Side-chain replacements in a minibinder against a copper(I)-binding protein

The starting design is a 64-residue minibinder, one strand followed by three helices, set against the β-sheet of a copper(I)-binding protein from Betaproteobacteria. All structures and binding effects here come from computation, with no measurement behind them.

Target: MKNKLLIAAALLALAGSGFAADEHGHEPKPLHGGVVAEAAHLELELVARADVIALLVRDHGKPVGLQGASARLTLLSGTEKSELQLAPAGERLEARGAFELAPGSKAVATVMLPGKKAIQVRFALK

Starting design: QVRRYRASPRDAEAFARALEEALDMLEAGEITEEEHLGLMRVAAREPMPEFVRVFERFRRRVAA

The predicted pose of the binder on its target:
């Protein structure tokens, strides 16, 4: 209880979050109309639409190979939590279905790339 | 496969705060990547109040 306000303020101001942590000159810009966060020196873009949730991964602006990759995503939209498994489909990890995407939805992803430690990243949808 | 859970507005808010705090603790170096991954597995698989209870118990142990 005692640490809630201070932690929240530090989050917004200094951004331990993957979205705001990269302040060395540029805010990450989406290439596919999603939201971008940085983790493990990669840019991760989450594209969330009513019929598909997709994750794109870039290293120095270039798509990373996703053979053998996967992600687990927890989506909180309003009062509904969804657990999604994202699997390779072309140059992105994706899950298809029907998704409720309320304003202010949040997502937390664990991304498994072969040969790397799991990458943990959060996204705030608009 | 998609798994869905619904909760009261109060429980959903508590869940969102717990998710953010857990990642903040990882980024601050207060917990390890393995500990955070374990919490995220619970967050994904269990009802929202269950994760909040697990996280609060875990956080108290880290603070002690």
């Amino acid at each position: 209880m005692k640490n809630k306000l201070l932690i929240a303020a530090a989050l917004l101001a200094l951004a331990g979050s993957g979205f705001a942590a990269d302040e060395h000159g540029h805010e990450p810009k989406p290439l596919h109309g999603g939201v971008v966060a940085e983790a493990a020196h990669l840019e991760l873009e989450l594209v969330a639409r009513a019929d598909v949730i997709a994750l794109l991964v870039r290293d120095h602006g270039k798509p990373v190979g996703l053979q053998g990759a996967s992600a687990r995503l927890t989506l909180l939209s309003g009062t509904e939590k969804s657990e999604l498994q994202l699997a390779p489909a072309g140059e992105r990890l994706e899950a298809r279905g029907a998704f409720e995407l309320a304003p202010g939805s949040k997502a937390v992803a664990t991304v498994m790339l072969p040969g790397k430690k799991a990458i943990q990243v959060r996204f705030a949808l608009k | 496969q998609v798994r869905r859970y619904r909760a009261s507005p109060r429980d959903a808010e508590a869940f969102a705060r717990a998710l953010e705090e857990a990642l903040d603790m990882l980024e601050a170096g207060e917990i390890t990547e393995e500990e955070h991954l374990g919490l995220m597995r619970v967050a994904a698989r269990e009802p929202m109040p269950e994760f909040v209870r697990v996280f609060e118990r875990f956080r108290r142990r880290v603070a002690a």

The binder's strand pairs with the target's edge, backbone to backbone, at target residues T79, K81 and E83. Its first helix lies across the target's L76, V108 and R122, and its second runs past Q120 toward K81. Each step is compared with the template, meaning the best design so far.

The first step, L19S, is computed to be strongly unfavorable. In the first helix, L19 rests against the target's V108, and with serine the binder can no longer be placed reliably. A small polar side chain probably leaves this hydrophobic spot poorly covered.

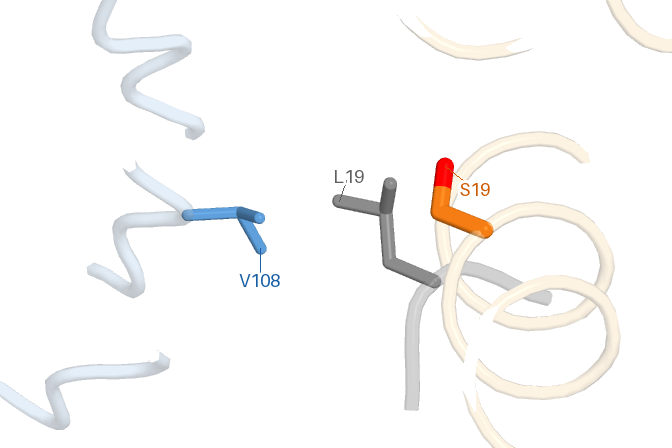
L19S beside the target's V108, with the old side chain in gray, the new one in orange and target residues in blue. In every panel, a dashed line is a polar contact in that particular model; some don't hold up in repeat predictions, and the text doesn't count them.

H36Y, in the second helix, is computed to be strongly favorable and becomes the template. Histidine both leans on the target's Q120 and hydrogen-bonds to it, while tyrosine keeps only the packing. Around it, the binder's L26 now reaches Q120, and E33 bonds to Q120 through its side chain instead of its backbone. The larger ring seems to seat the glutamine better between the helices.

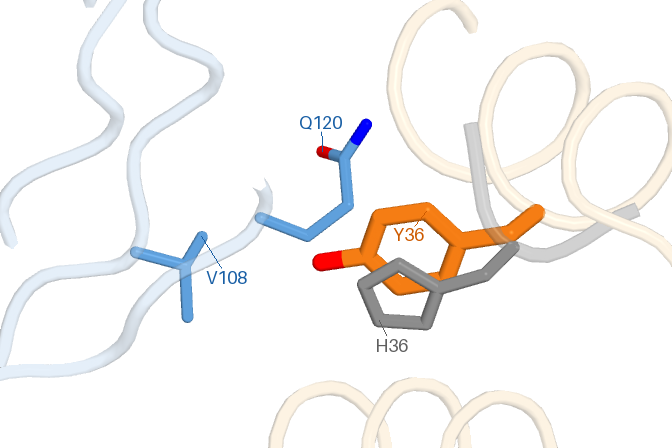
H36Y with the target's V108 and Q120.

E27G is computed to be unfavorable. E27, in the first helix, forms a salt bridge with the target's R122, whereas glycine makes no lasting contact. The lost charge pair is the likely cost, though glycine may also loosen the helix.

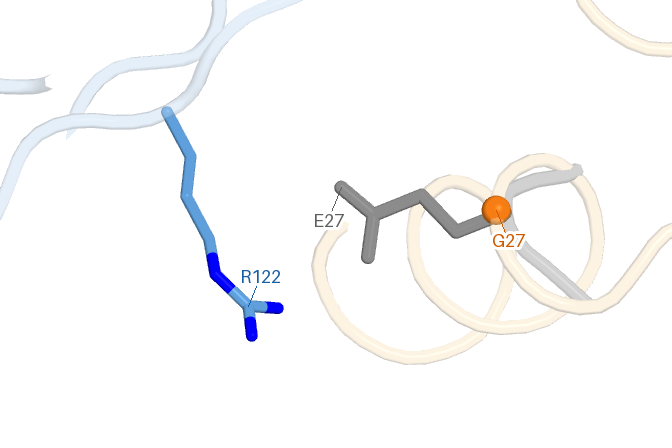
E27G and the target's R122.

The pair R6M/E27I is computed to be strongly unfavorable. On the strand, methionine still lies against the target's E80 but cannot form the salt bridge that R6 does, and isoleucine gives up the bridge to the target's R122. Two charge pairs go at once, so the penalty cannot be divided between them.

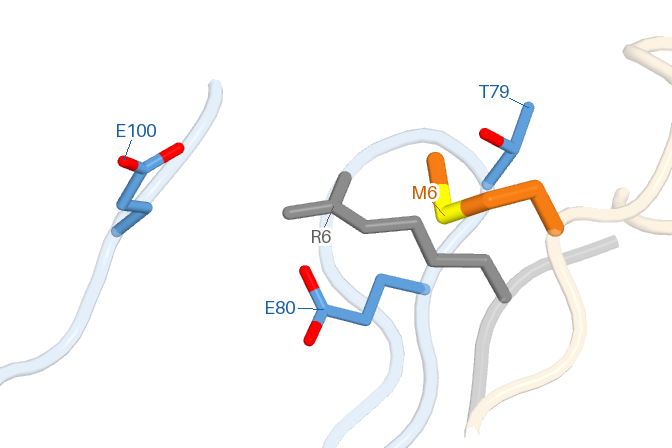
R6M with the target's T79, E80 and E100.

For Y5F the effect is computed to be favorable, and the template takes it up. Both rings lie along the target's K81, and the backbone hydrogen bond to that residue is preserved, so the contacts do not explain the gain. Perhaps the hydroxyl costs something to bury and earns nothing back.

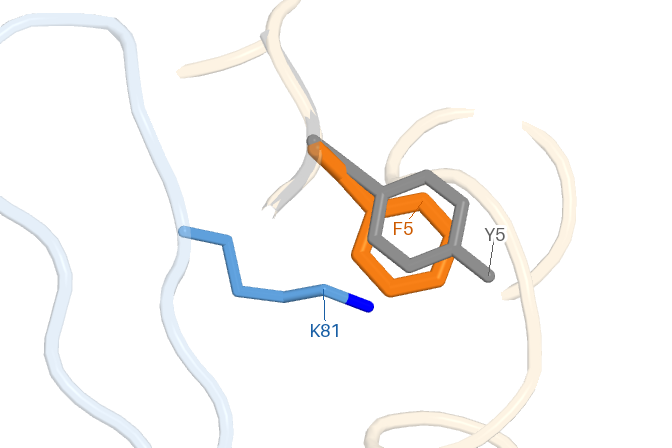
Y5F against the target's K81.

Next door, R4F is computed to be unfavorable. In this template R4 forms a salt bridge with the target's E80 and hydrogen-bonds to the backbone of its A98. Phenylalanine lies against E80 and S82 with neither polar link, and a rigid ring may fit poorly in these polar surroundings.

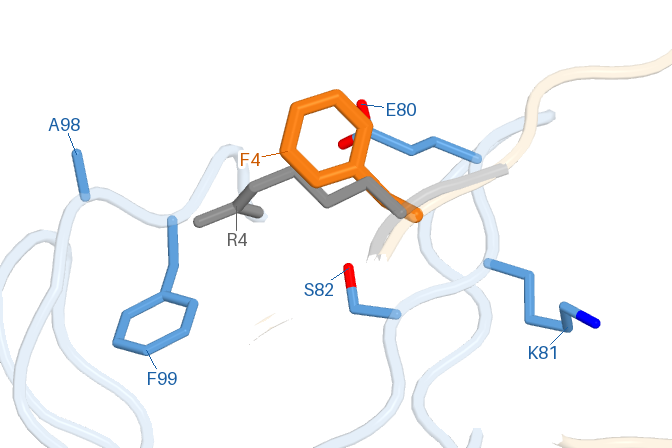
R4F among the target's E80, K81, S82, A98 and F99.

A44F/M48P is computed to be strongly unfavorable. In the template, A44 of the second helix sits against the target's E83, and M48 of the third touches its L76, E80 and K81. The variant has no dependable placement. The ring could crowd the interface, or proline could remove packing and distort its helix, but neither is tested alone.

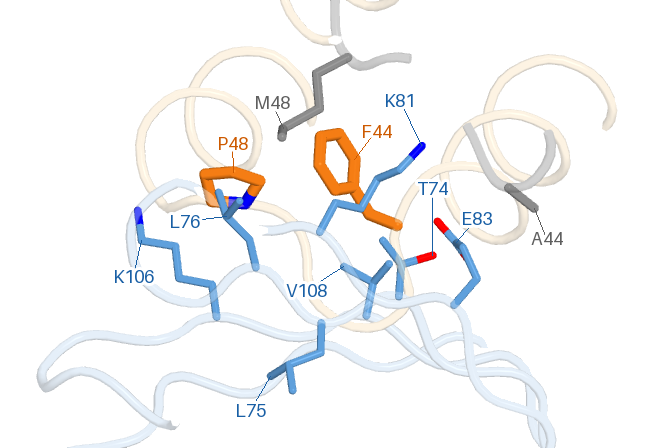
A44F/M48P laid onto the earlier design's pose, near the target's L76, K81 and E83.

L23F/A43V is computed to be favorable, and both replacements are carried forward. In the first helix, L23 touches only the target's R122, while phenylalanine spreads over Q120, V121 and R122. In the second, valine keeps the backbone hydrogen bond from position 43 to the target's K81 and adds contact with T74, which the binder's F15 relinquishes. Both add nonpolar surface against the sheet, and either could be responsible.

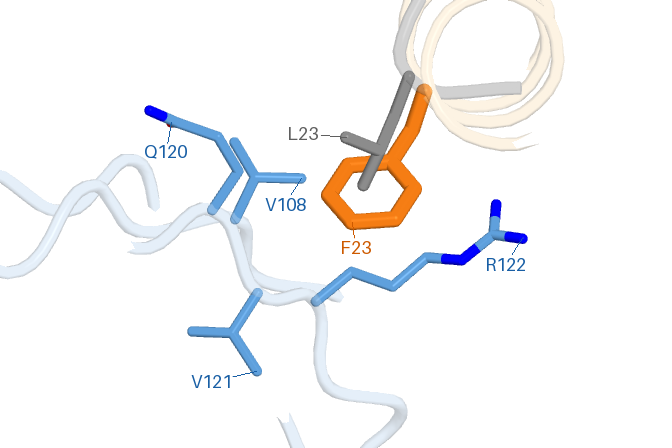
L23F over the target's V108, Q120, V121 and R122.

R4Y/Y36N is computed to be strongly unfavorable. The template has R4 by the target's E80 and A98, and Y36 against its Q120, but the variant's position on the target is uncertain. It puts a ring at position 4 again and removes the one at 36, so the earlier steps make both replacements suspect.

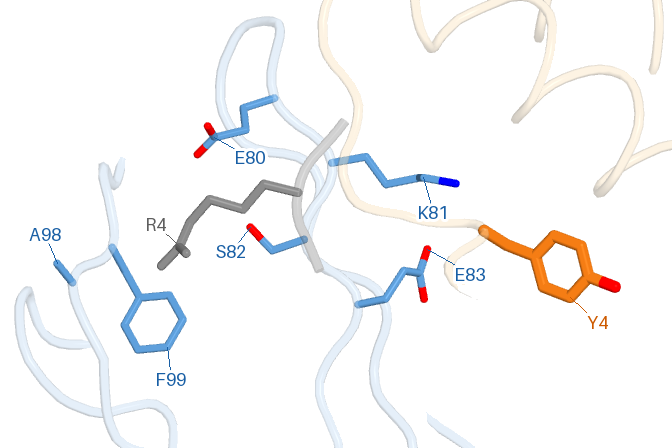
R4Y laid onto the earlier design's pose, near the target's E80, S82 and A98.

With E33D, the effect is computed to be neutral, so E33 stays. Glutamate reaches from the second helix to hydrogen-bond with the target's Q120, while the shorter aspartate only grazes A118 and Q120. That bond apparently contributes little.

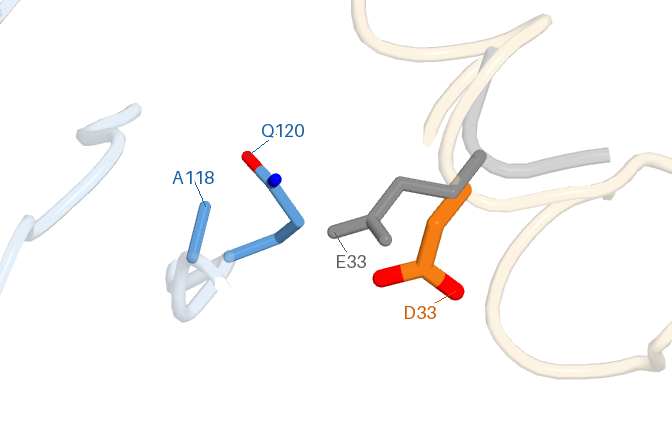
E33D near the target's A118 and Q120.

R4N is computed to be neutral and is not adopted. Asparagine stays against the target's E80 and exchanges the hydrogen bond to A98 for one to S82, while the binder's Q1 gains a backbone bond with the target's Q85. Position 4 seems not to need a positive charge.

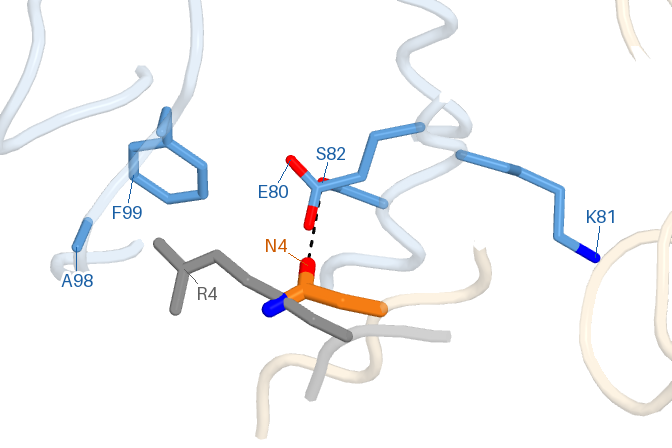
R4N with the target's E80, S82 and A98.

Near the start of the strand, V2I is computed to be neutral, and valine remains. Either side chain nestles against the target's L84 and F99, and the extra carbon finds no new partner.

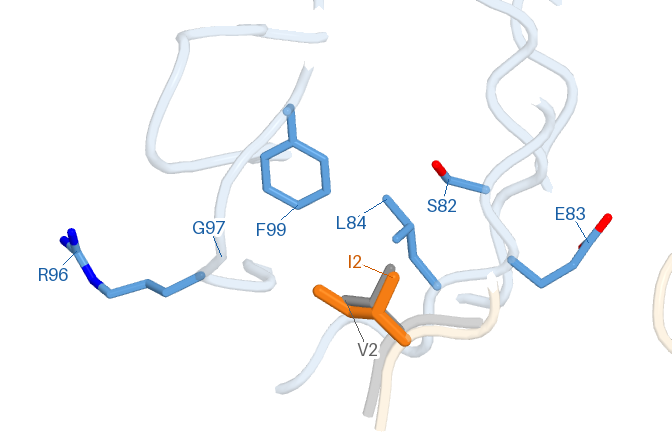
V2I beside the target's L84 and F99.

Q1H/L19I is computed to be neutral, leaving the template as it is. At the binder's tip, glutamine brushes the target's E83, L84 and Q85, and histidine brushes only E83. Isoleucine takes over the contact with the target's V108, and the binder's E20 gains a salt bridge to the target's R122 without evident benefit.

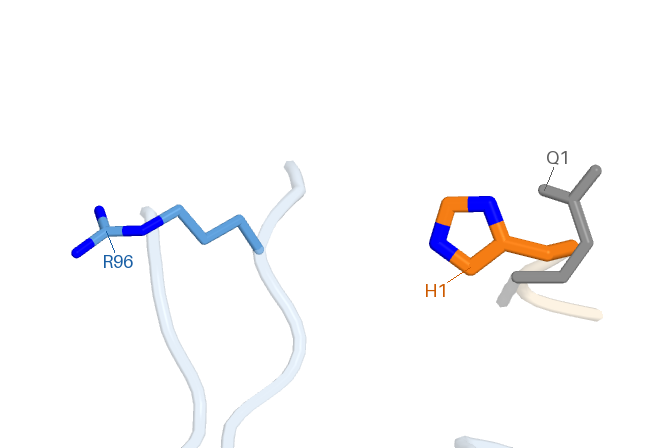
Q1H near the target's R96, with the old binder laid onto the new pose.

On its own, L19I is also computed to be neutral and is set aside. The V108 contact holds and the same extra salt bridge appears, which suggests that Q1H did little. Set beside serine, the result implies that position 19 needs hydrophobic bulk but is tolerant about branching.

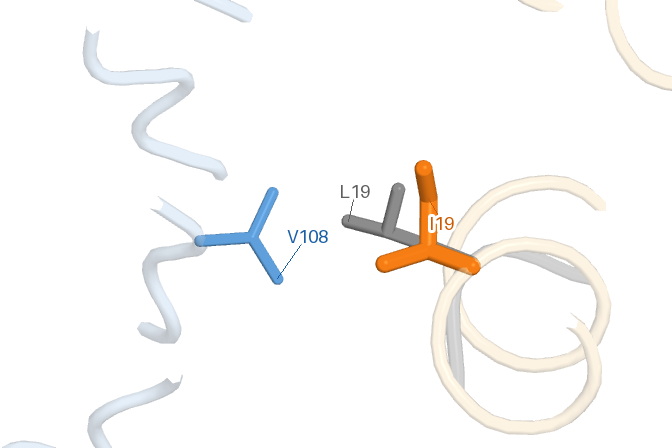
L19I against the target's V108.

F15W is computed to be unfavorable. From the first helix, F15 covers the target's L76 and K81, and tryptophan extends to T74 too. The binder's A44 and M48 regain contacts with the target's E83 and L76, while F5 loses E83. The added contacts do not explain a loss; possibly the indole is too large for the space beside V43.

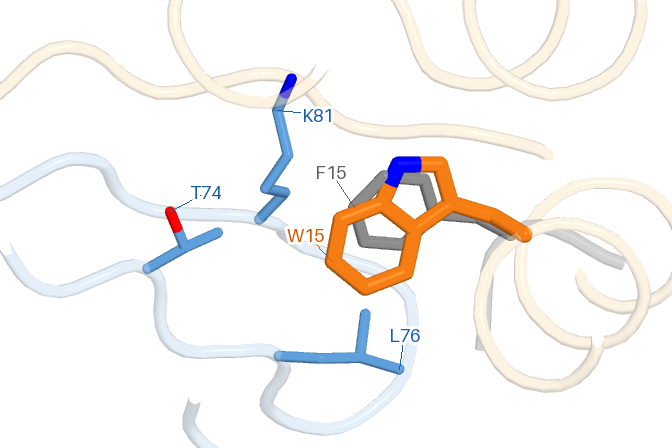
F15W with the target's T74, L76 and K81.

A12L/A16P, both in the first helix, is computed to be strongly unfavorable. Leucine touches the target's T79 as alanine does, and proline presses on L76, which A16 only skims. Farther away, the strand loses its hold: V2 leaves the target's L84, R3 loses its backbone bond with E83, and R4 its bond to A98. A proline kink or crowding by leucine could each displace it.

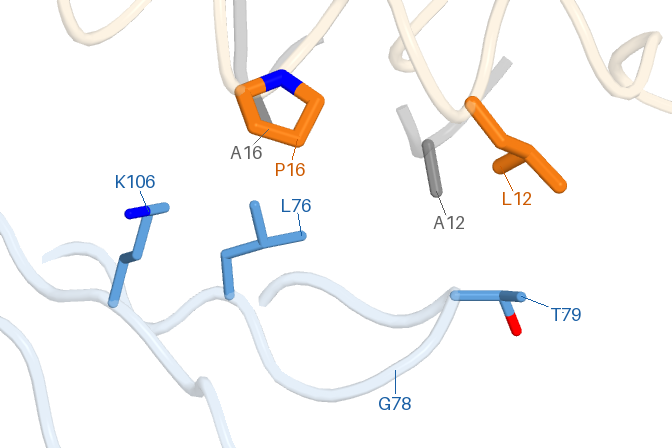
A12L/A16P near the target's L76, G78, T79 and K106.

Y36E is computed to be strongly unfavorable. Glutamate still touches the target's Q120 and adds a hydrogen bond to it, while the binder's F23 shifts from the target's V121 toward V108. Histidine offered such a bond too and also fared worse than tyrosine, so the broad aromatic surface appears to be what counts here.

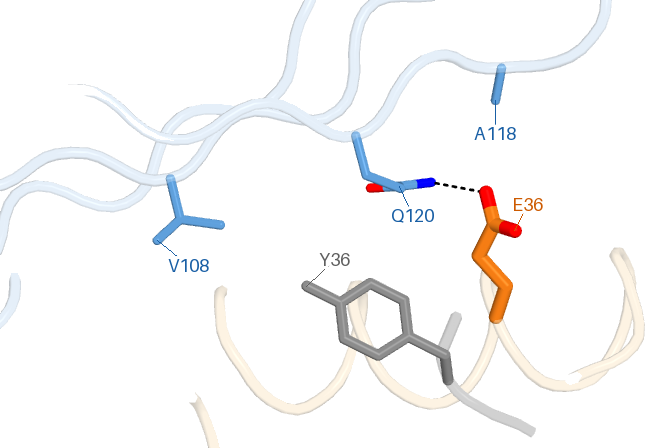
Y36E with the target's V108, A118 and Q120.

R4M is computed to be neutral, and arginine is retained. Methionine keeps the contact with the target's E80 and drops the bond to A98, while the binder's Q1 again pairs with the target's Q85. Since methionine and asparagine are both tolerated, the trouble with phenylalanine was probably its rigid bulk more than the missing charge.

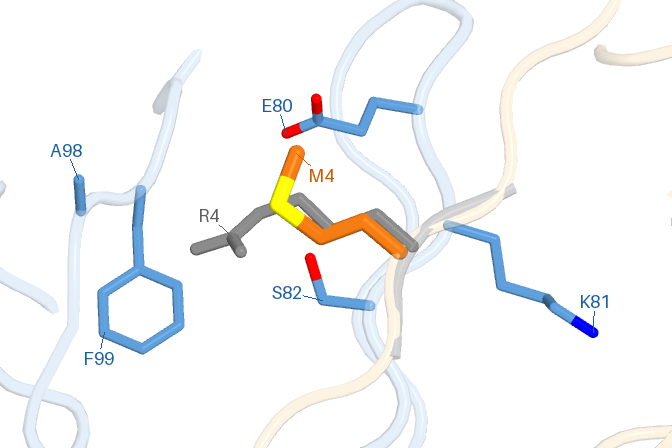
R4M with the target's E80, S82 and A98.

The best design carries Y5F/L23F/H36Y/A43V. It is computed to be strongly favorable relative to the start, and its interface is predicted with confidence.

Final design: QVRRFRASPRDAEAFARALEEAFDMLEAGEITEEEYLGLMRVVAREPMPEFVRVFERFRRRVAA

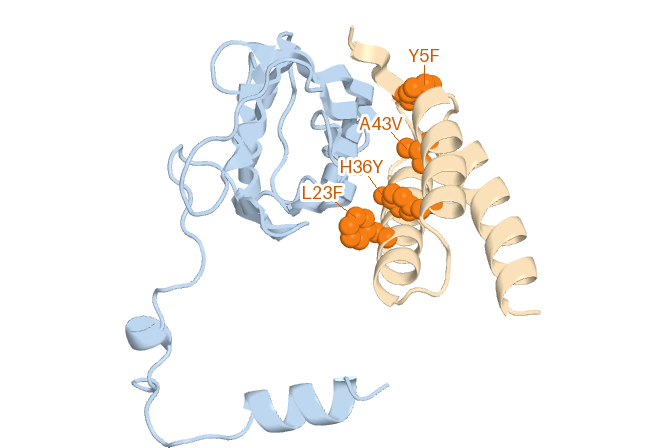
The whole final complex, with the target in pale blue, the binder in pale orange and the side chains that differ from the start as orange spheres.

For this target, the predictions favor a strand paired with its T79 to E83 edge, backed by helices that cover the sheet with well-sized nonpolar side chains. On the binder, that means tyrosine at 36 against the target's Q120, leucine or isoleucine at 19 over V108, and phenylalanine at both 5 and 15 around K81. F23 and V43 are favored as a pair. Glutamate at 27 is worth keeping opposite the target's R122, and so, less certainly, is arginine at 6 opposite E80. Positions 1, 2 and 33 accept the modest changes tried, and position 4 accepts arginine, asparagine or methionine.

The predictions argue against serine at 19, glutamate at 36, glycine at 27, a ring at 4 and tryptophan at 15. Prolines in the helices also look risky, though each came with a bulkier replacement elsewhere. Throughout, an extra hydrogen bond or contact is a poorer guide to the computed outcome than how well the side chain appears to fit.